User: The target is a DUF5615 domain-containing protein from Bacteroidota, possibly just one domain of it: MSPTTSDLHIIQEAAATGEVILTHDTDFGTLLSFFGTSKPSVILFRIDKINSSLFYKLLTDNWSLICRPLEDGALVIFEEDKFRIRELPILRQRK

My starting antibody Fv: VH: EVKLHQSGAELVNPGASVKISCKAPGYSLKGSSIEWVKQRPGHGLEWIGEIIPIVGLTNYNEKFKDKATFTADTSSNTAYMQLSSLTSDDSAVYYCAKNYGDYWGQGTTVTVSS VL: DIELTQSPSSMYASLGERVTITCKASQDISKLLNWFQQKPGKSPKTLIYHANKLMDGVPSRFSGSGSGQDYSLIISSLEFEDMGIYYCLQTNQRPLTFGGGTKLELK

Computed backbone of the complex, before any changes:
């Protein structure tokens, strides 16, 4: 998905329905910071050569660590060697 | 008080199947896992397996892979476990749990008659 | 499969006593261990998750500690309502496995 009006609509729909968004699109992190909301939760994959088996393995192996943050509102970022959890809302710096 | 509501007790004949429901009003199953657990006197607690709806994934304990089948209906926020080919060894209390025990169901007693 | 060994299997304790229950894993589980309480005829209630994090609404007399293979549940001052069976659960590796339980009875 390109970072367009359709991306904003996806975020709004997912927040309204309580869904979790799974995406490769790093622009969703930026959009979440502009909205300043705690929902929806997002799982972002920043892995160049992800396939379905690696995708399922990453989620299964780490689900016990990410399920509570995803319930409370979080951006979970999977990278090649690690993952990070950032609580929502993502607050913008003043200045 | 109880955030997960399970279907009622079952008394069934050997060889039958039962389907136990686990309803989670007020949250999306897509953001959760549901674990299924068996408890019998003298056997402690046994993990049957889990369903993780966001990825369409089921994981079964090898011991139960030919006994249990998990499904979920996200529109009704309900998870299901079907137990097949029931024997007296399947007589137990069965629990569902959300996210490794954040909430537990009240339990469903299954009694397989002789 | 990861085996969890709880000790003791049962114990008697007096009101106000400090109680410690242990759970030893057959391998390192990286603090991915939960503690549950089950009272007779009731469903389990999770007290501690990820070794040392207290569930909302659980009295502060409960705490957890440990790392690697060795974990403990501590009740700082036993109350009458704390009677029941305590279980540990590891979530580090599938299949998920439970300890055998520790029955806590009033002396």
């Amino acid at each position: 998905m390109s970072p367009t009006t359709s991306d904003l609509h996806i975020i709004q729909e997912a927040a309204a329905t309580g869904e979790v968004i799974l995406t490769h699109d790093t622009d969703f992190g930026t959009l979440l910071s502009f909205f300043g909301t705690s929902k929806p939760s997002v799982i972002l994959f920043r892995i160049d050569k992800i396939n379905s088996s690696l995708f399922y393995k990453l989620l299964t192996d780490n689900w016990s660590l990410i399920c509570r943050p995803l319930e409370d509102g979080a951006l979970v970022i999977f990278e090649e060697d690690k993952f990070r959890i950032r609580e929502l809302p993502i607050l913008r710096q003043r200045k | 008080e109880v955030k997960l509501h399970q279907s009622g007790a079952e008394l069934v004949n050997p060889g039958a199947s039962v389907k136990i429901s686990c309803k989670a009003p007020g949250y999306s199953l897509k953001g959760s896992s549901i674990e299924w657990v068996k408890q019998r006197p003298g056997h402690g607690l046994e993990w049957i397996g889990e369903i993780i709806p966001i990825v369409g994934l089921t994981n079964y304990n090898e011991k139960f892979k030919d006994k249990a089948t998990f499904t979920a209906d996200t529109s009704s926020n309900t998870a299901y476990m079907q137990l097949s080919s029931l024997t007296s060894d399947d007589s137990a209390v069965y629990y569902c749990a959300k996210n490794y025990g954040d909430y537990w169901g009240q339990g469903t007693t299954v009694t397989v008659s002789s | 499969d990861i085996e969890l060994t709880q000790s003791p299997s049962s114990m008697y304790a007096s009101l106000g006593e400090r109680v410690t229950i242990t759970c030893k894993a057959s391998q390192d589980i990286s603090k991915l261990l939960n503690w549950f309480q089950q009272k007779p005829g009731k469903s389990p209630k999770t007290l501690i998750y990820h070794a040392n994090k207290l569930m909302d609404g659980v009295p502060s007399r409960f705490s957890g500690s440990g790392s690697g293979q060795d974990y403990s549940l501590i009740i700082s001052s036993l109350e009458f309502e704390d009677m029941g069976i305590y279980y540990c659960l590891q979530t580090n590796q599938r299949p998920l496995t439970f300890g055998g339980g520790t029955k806590l009875e009033l002396k």

Where does it sit?

Expert: On a mostly helical surface from Tyr56 to Glu71, plus nearby Glu19, Val20 and Leu22. Target residues have no prefix, H: and L: mark the heavy and light chains, and numbering is sequential along each chain. All structures and outcomes here are computed, not measured. Each step builds on, and is compared with, the best design so far.

User: Any binding penalty from H:Ser33Tyr, H:Ile54Pro, H:Tyr100Ser and L:Arg94His?

Expert: Yes, a large predicted penalty. Originally, H:Ser33 hydrogen-bonds to Trp63, H:Ile54 lies against Val20 and Leu22, H:Tyr100 covers Trp63, Ser64 and Cys67, and L:Arg94 meets Thr60. The variant cannot be placed reliably. Losing the tyrosine ring may hurt, but all four edits are suspects.

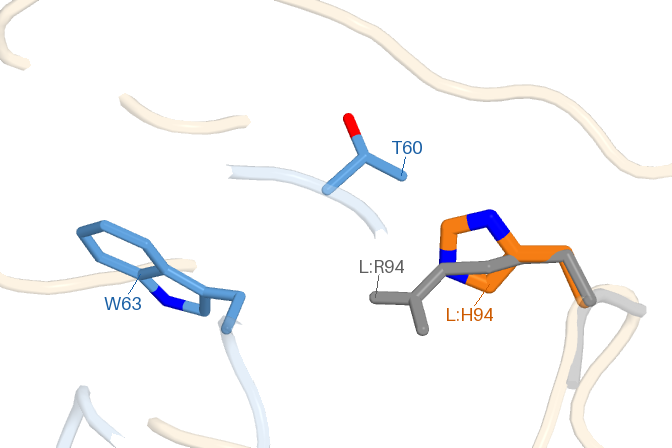
L:Arg94His overlaid on the earlier pose near Thr60 and Trp63, with the old side chain gray, the new one orange and target residues blue. In every panel, a dashed line is a polar contact in that particular model; the text follows the consensus of the predictions, so the two can differ.

User: Can I order H:Val55Thr with H:Tyr100Asp without worrying about losing binding?

Expert: No, predicted binding drops sharply, and no dependable pose emerges. H:Val55 in CDR-H2 rests against Phe55, Tyr56 and Leu59, so threonine brings a hydroxyl to a greasy patch. Aspartate replaces the ring beside Trp63 with a charge that is probably costly to bury.

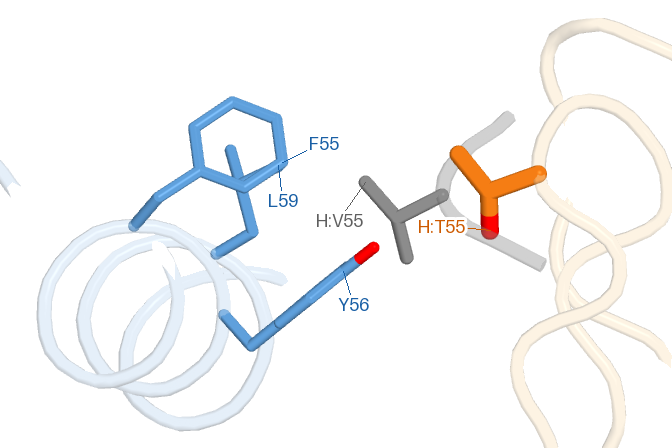
H:Val55Thr overlaid on the earlier pose, with Phe55, Tyr56 and Leu59.

User: Should H:Gly31Leu, H:Ile54Phe, H:Val55Leu and L:Met55Asn go into the affinity-maturation round?

Expert: Yes; together they greatly boost predicted binding, making this the best design so far. Where glycine in CDR-H1 only grazed the target, H:Leu31 nestles against Val20, Leu70 and Glu71, and its backbone hydrogen-bonds to Trp63. H:Phe54 keeps Val20 and Leu22 and adds Trp63, while H:Leu55 trades Phe55 for Trp63. L:Asn55 hydrogen-bonds to Arg68, which methionine only brushed. H:Ser33 loses its hold on Trp63, but fuller hydrophobic packing plausibly outweighs that. All four edits carry forward.

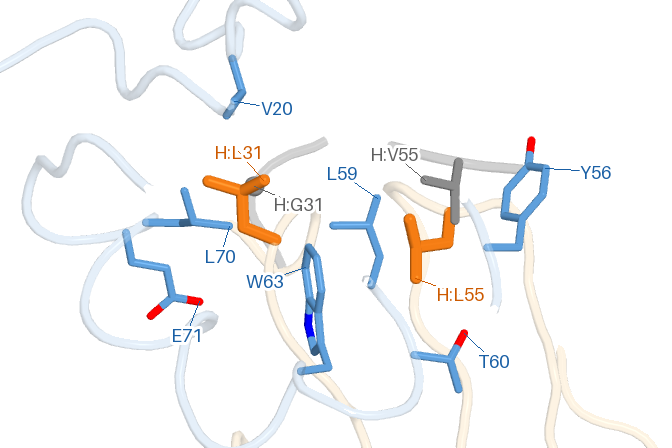
H:Val55Leu and H:Gly31Leu with Val20, Tyr56, Leu59, Trp63, Leu70 and Glu71.

User: Any binding penalty from H:Ser28Asp with H:Leu55Glu?

Expert: Yes, a heavy one in the prediction, which leaves the pose uncertain. Glutamate would put charge where leucine meets Tyr56, Leu59 and Trp63. H:Ser28 skims Glu71, which might repel an aspartate.

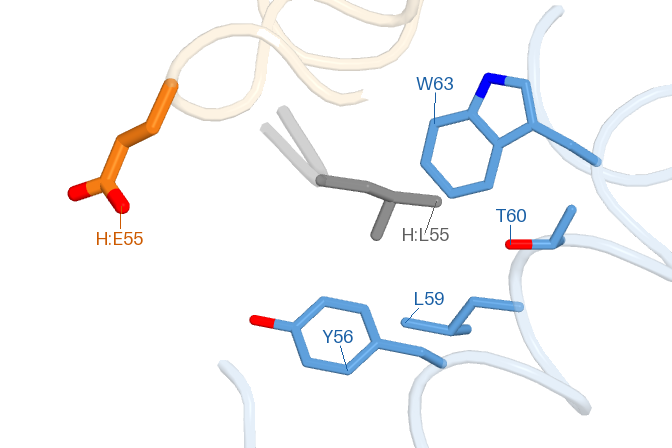
H:Leu55Glu overlaid on the earlier pose, with Tyr56, Leu59, Thr60 and Trp63.

User: Can I order H:Ser33Asp, H:Phe54Ile, H:Leu57Phe and H:Asn99Gly without risking binding?

Expert: No, binding is expected to fall steeply, and there is no trustworthy pose. Glycine removes the side chain that touches Cys67 and hydrogen-bonds to Glu71, isoleucine gives up the ring against Trp63, and aspartate brings charge nearby. H:Leu57 had only grazed Thr60. The effects cannot be separated.

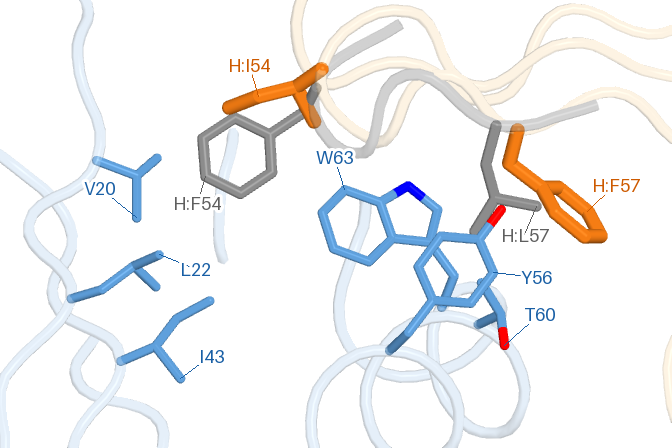
H:Phe54Ile and H:Leu57Phe with Val20, Leu22, Tyr56, Thr60 and Trp63.

User: Should H:Leu31Arg and H:Ser33Tyr go into affinity maturation?

Expert: No; they seem to undermine predicted binding badly, with no convincing placement. Arginine could in principle pair with Glu71, but it replaces a leucine well suited to Val20 and Leu70. Tyrosine may be too bulky where serine skirts Trp63.

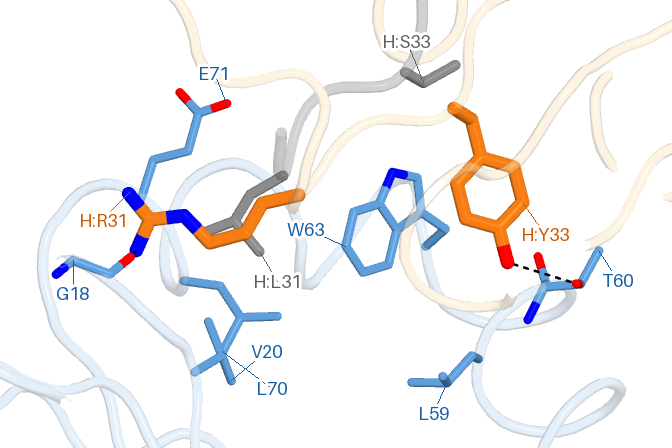
H:Leu31Arg and H:Ser33Tyr with Val20, Trp63, Leu70 and Glu71.

User: Any binding penalty from H:Ser32Tyr with H:Tyr100Phe?

Expert: Yes, a large computed one. H:Phe100 keeps the contacts with Trp63, Ser64 and Cys67, whereas H:Tyr32 loses serine's hydrogen bond to Glu71 and only brushes Trp63. H:Leu31 loses Leu70, Glu71 and its backbone bond, although H:Ser33 regains Trp63. That suggests a disturbed CDR-H1, without clearing the phenylalanine.

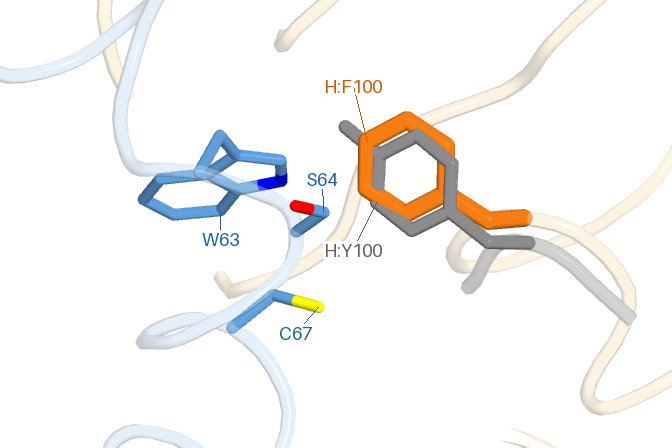
H:Tyr100Phe with Trp63, Ser64 and Cys67.

User: Can I order H:Ser32Arg with L:Arg94Lys and expect to keep binding?

Expert: No, modelled binding is much weaker and the pose is unresolved. Arginine complements Glu71 in charge but may not fit where the small serine bonds to it. Lysine might miss the hydrogen bond L:Arg94 makes to the Thr60 backbone.

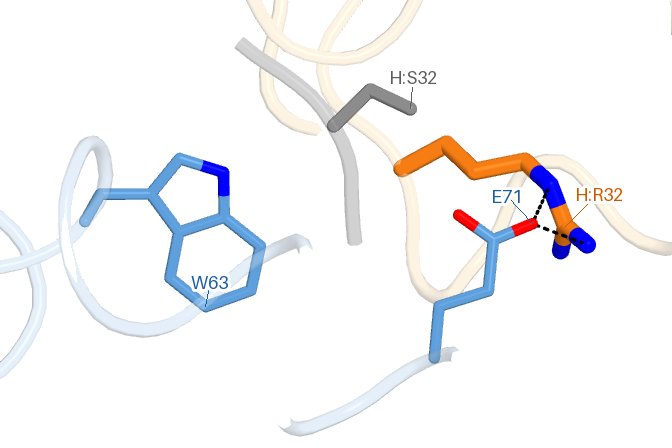
H:Ser32Arg with Trp63 and Glu71.

User: Do H:Ser33Arg, H:Asn99Ser, L:Tyr49Phe and L:Arg94Lys belong in the maturation round?

Expert: No; predicted binding suffers greatly, and no reliable pose is found. Phenylalanine lacks the hydroxyl that lets framework residue L:Tyr49 hydrogen-bond to Arg68. The bonds from H:Asn99 to Glu71 and L:Arg94 to Thr60 are also at risk, and H:Arg33 may crowd Trp63.

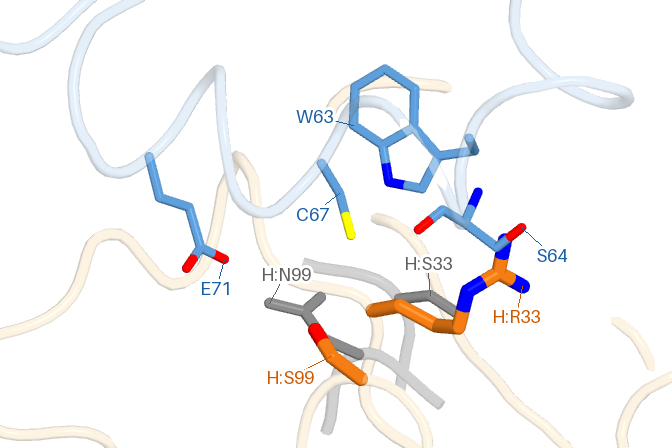
H:Ser33Arg and H:Asn99Ser with Trp63, Ser64, Cys67 and Glu71.

User: Any binding penalty from H:Ile52Trp, H:Asn99Lys, L:Leu32Asn and L:His50Trp?

Expert: Yes, a severe predicted penalty, with the placement in doubt. The tryptophans may overfill the spaces where H:Ile52 meets Trp63 and L:His50 bonds to the Ser64 backbone. Asparagine is a poorer partner than leucine for Leu65, and lysine could reach toward Arg68 as well as Glu71.

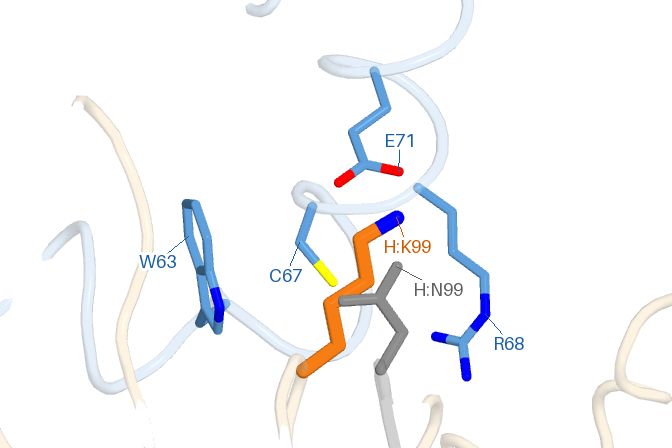
H:Asn99Lys with Trp63, Cys67, Arg68 and Glu71.

User: Can I order H:Ile52Gln with H:Leu55Phe without losing binding?

Expert: No, computed binding drops a long way. H:Gln52 still touches Trp63, but with a polar side chain. H:Phe55 gains Leu22 and Phe55 and gives up Tyr56. Meanwhile H:Phe54 loses Leu22, and H:Leu31 loses Leu70 and its backbone bond, so the larger ring may be displacing its neighbors.

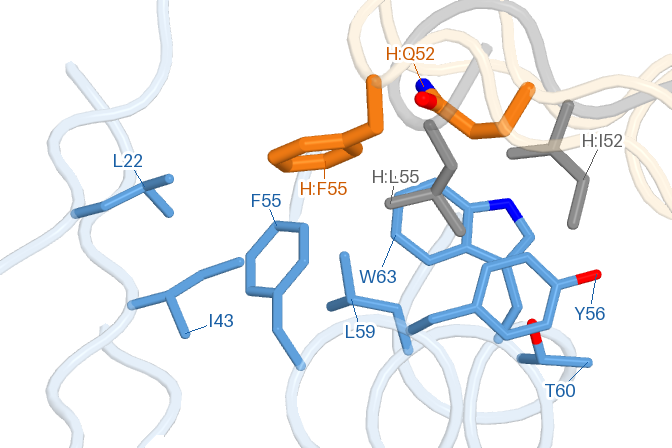
H:Leu55Phe and H:Ile52Gln with Leu22, Phe55, Tyr56, Leu59 and Trp63.

User: Should H:Leu31Met, H:Leu55Ser, H:Lys98Arg and H:Asp102Glu go into maturation?

Expert: No; the prediction is far weaker binding. H:Met31 packs only against Trp63, and H:Ser55 only against Tyr56. H:Arg98 preserves lysine's salt bridge to Glu71, but H:Glu102 loses aspartate's bridge to Arg68 and approaches the like-charged Glu71. H:Phe54 also leaves Val20 and Leu22, and H:Ser32 releases Glu71. Both packing and charge pairing appear to suffer.

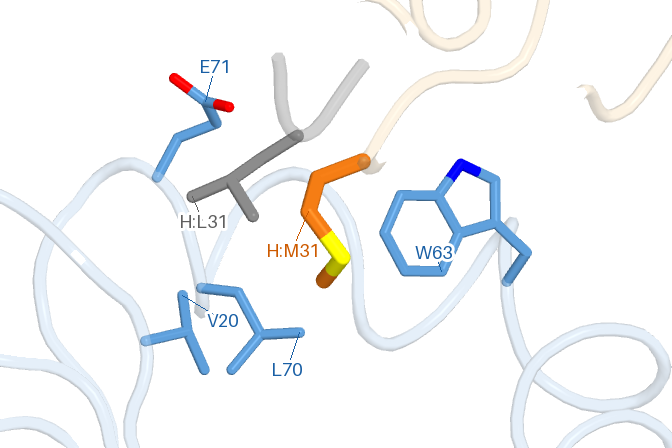
H:Leu31Met with Val20, Trp63, Leu70 and Glu71.

User: Any binding penalty from H:Ser28Arg, H:Asn59Gln, L:Leu32Asp and L:Arg94Ile?

Expert: Yes, a large one is predicted. H:Arg28 and H:Gln59 stay as peripheral as the residues they replace. L:Asp32 gives up most of the contact with Leu65, L:Ile94 lets go of Thr60, and L:His50 loses its Ser64 bond. A loosened light chain may be the cause, though H:Leu31 also slips from Leu70 and Glu71.

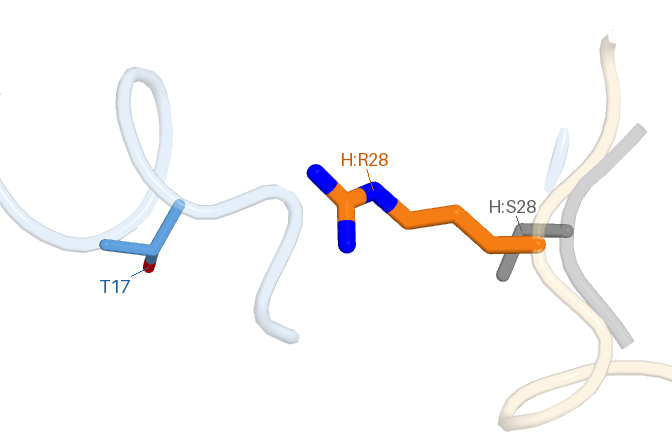
H:Ser28Arg with Thr17.

User: Can I safely order H:Ser32Met, H:Phe54Ala, H:Asn59Gln and L:Tyr49Trp?

Expert: No, expected binding falls sharply. Alanine is apparently too short to reach Val20, Leu22 or Trp63. H:Met32 loses the hydrogen bond to Glu71, and L:Trp49 lies against Arg68 without bonding to it. H:Gln59 still just grazes Thr60. As with H:Tyr32, H:Leu31 loses Leu70, Glu71 and its backbone bond.

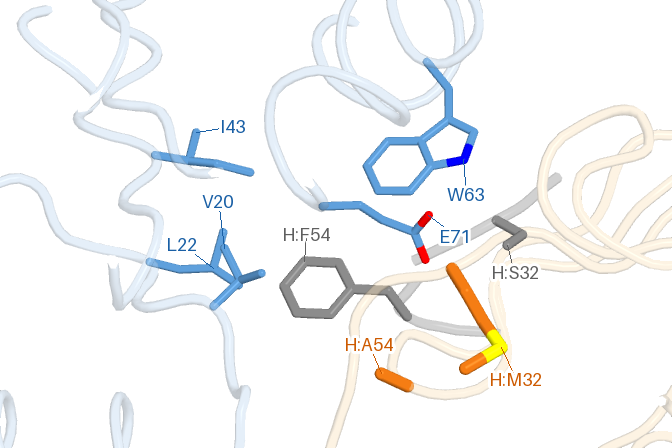
H:Phe54Ala and H:Ser32Met with Val20, Leu22, Trp63 and Glu71.

User: Should H:Leu31Phe, H:Leu55Ile, L:Asn55Gln and L:Gln93Ser join the maturation round?

Expert: No; they weaken modelled binding greatly. H:Phe31 keeps Val20 and the backbone bond but trades Leu70 and Glu71 for Glu19. H:Ile55 misses Trp63, and L:Gln55 loses the Arg68 hydrogen bond. Neither residue at L:93 makes lasting contact. Shape seems to matter even among similar side chains.

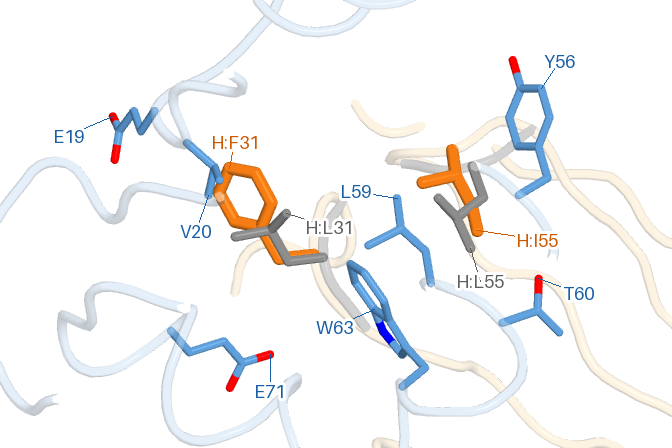
H:Leu31Phe and H:Leu55Ile with Glu19, Val20, Tyr56, Leu59, Trp63 and Glu71.

User: Any binding penalty from H:Phe54Leu with H:Leu55Ile?

Expert: Yes, a clear predicted penalty, though milder than the earlier ones. H:Leu54 retains Trp63 but loses Val20 and Leu22. H:Ile55 swaps Trp63 for Phe55, resembling the original valine, which also branches near the backbone. H:Leu31 loses Leu70 and its backbone bond. Keeping both sites hydrophobic may limit the damage.

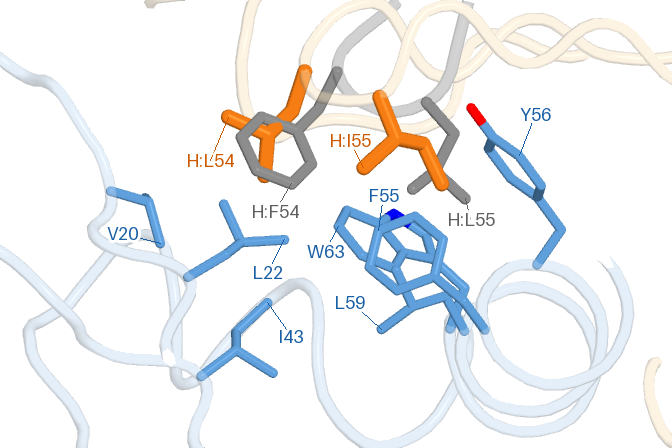
H:Leu55Ile and H:Phe54Leu with Val20, Leu22, Phe55, Tyr56, Leu59 and Trp63.

User: Can I order H:Ile52Leu with H:Leu55Asp without worrying about binding?

Expert: No, predicted binding plunges, with no credible pose. Leucine changes the shape offered to Trp63, but aspartate is the likelier culprit: like glutamate earlier, it brings charge to Tyr56, Leu59 and Trp63.

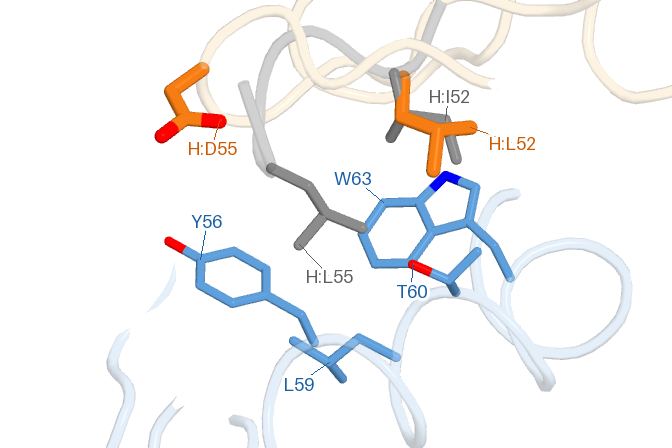
H:Leu55Asp and H:Ile52Leu overlaid on the earlier pose, with Tyr56, Leu59, Thr60 and Trp63.

User: Should H:Leu57Phe and H:Asp102Tyr go into the affinity-maturation round?

Expert: Yes; they clearly improve predicted binding, and both carry forward. H:Phe57 lies against Tyr56 and Thr60, where leucine only skimmed Thr60. H:Tyr102 in CDR-H3 gives up the salt bridge but still packs against Arg68, a good partner for aromatic rings. H:Leu31 gains packing with Trp63, H:Asn99 gains Arg68, and H:Leu55 trades Tyr56 for Thr60. Neither edit is isolated, but H:Leu57Phe's earlier poor showing may reflect its companions.

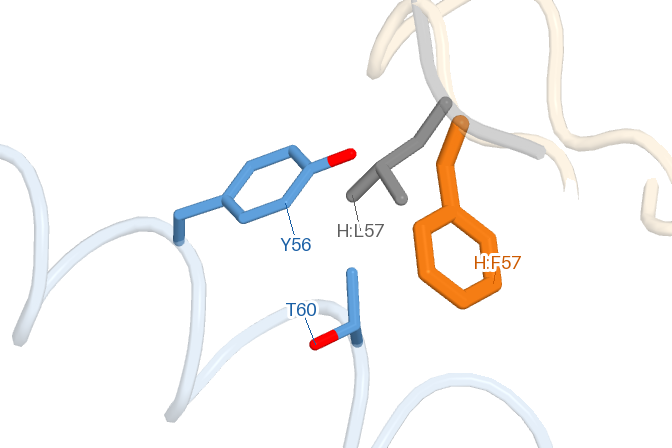
H:Leu57Phe with Tyr56 and Thr60.

User: Which design is best overall?

Expert: That last one, with H:Gly31Leu, H:Ile54Phe, H:Val55Leu, H:Leu57Phe, H:Asp102Tyr and L:Met55Asn. It is predicted to bind far better than the start, though confidence in its interface is only moderate.

Its sequence: VH: EVKLHQSGAELVNPGASVKISCKAPGYSLKLSSIEWVKQRPGHGLEWIGEIIPFLGFTNYNEKFKDKATFTADTSSNTAYMQLSSLTSDDSAVYYCAKNYGYYWGQGTTVTVSS VL: DIELTQSPSSMYASLGERVTITCKASQDISKLLNWFQQKPGKSPKTLIYHANKLNDGVPSRFSGSGSGQDYSLIISSLEFEDMGIYYCLQTNQRPLTFGGGTKLELK

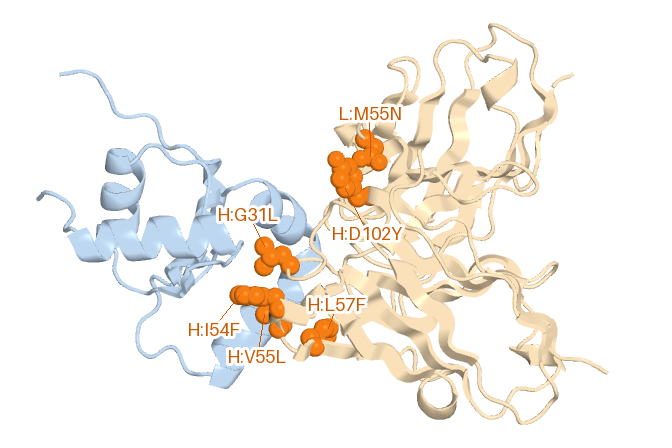
The whole final complex, with the target pale blue, the binder pale orange and side chains that differ from the start as orange spheres.

User: What does this target want from a binder?

Expert: The predictions favor well-fitted hydrophobic side chains around Trp63: leucine at H:31 reaching Val20 and Leu70, isoleucine at H:52, phenylalanine at H:54 spanning Val20 and Leu22, leucine at H:55 against Leu59, and tyrosine at H:100. Rings at H:57 and H:102 extend the packing to Tyr56 and Arg68.

Around that core, they favor polar partners for Glu71 in H:Ser32, H:Lys98 and H:Asn99. In the light chain, L:Leu32 covers Leu65, L:Tyr49 meets Arg68, and L:His50 and L:Arg94 bond to the target's backbone.

They disfavor polar or charged residues at H:55, bulk at H:32 or H:33, smaller side chains at H:54 or H:100, and anything that pulls H:Leu31 away from Leu70. Because the edits always come in groups, each preference for a single position remains an inference.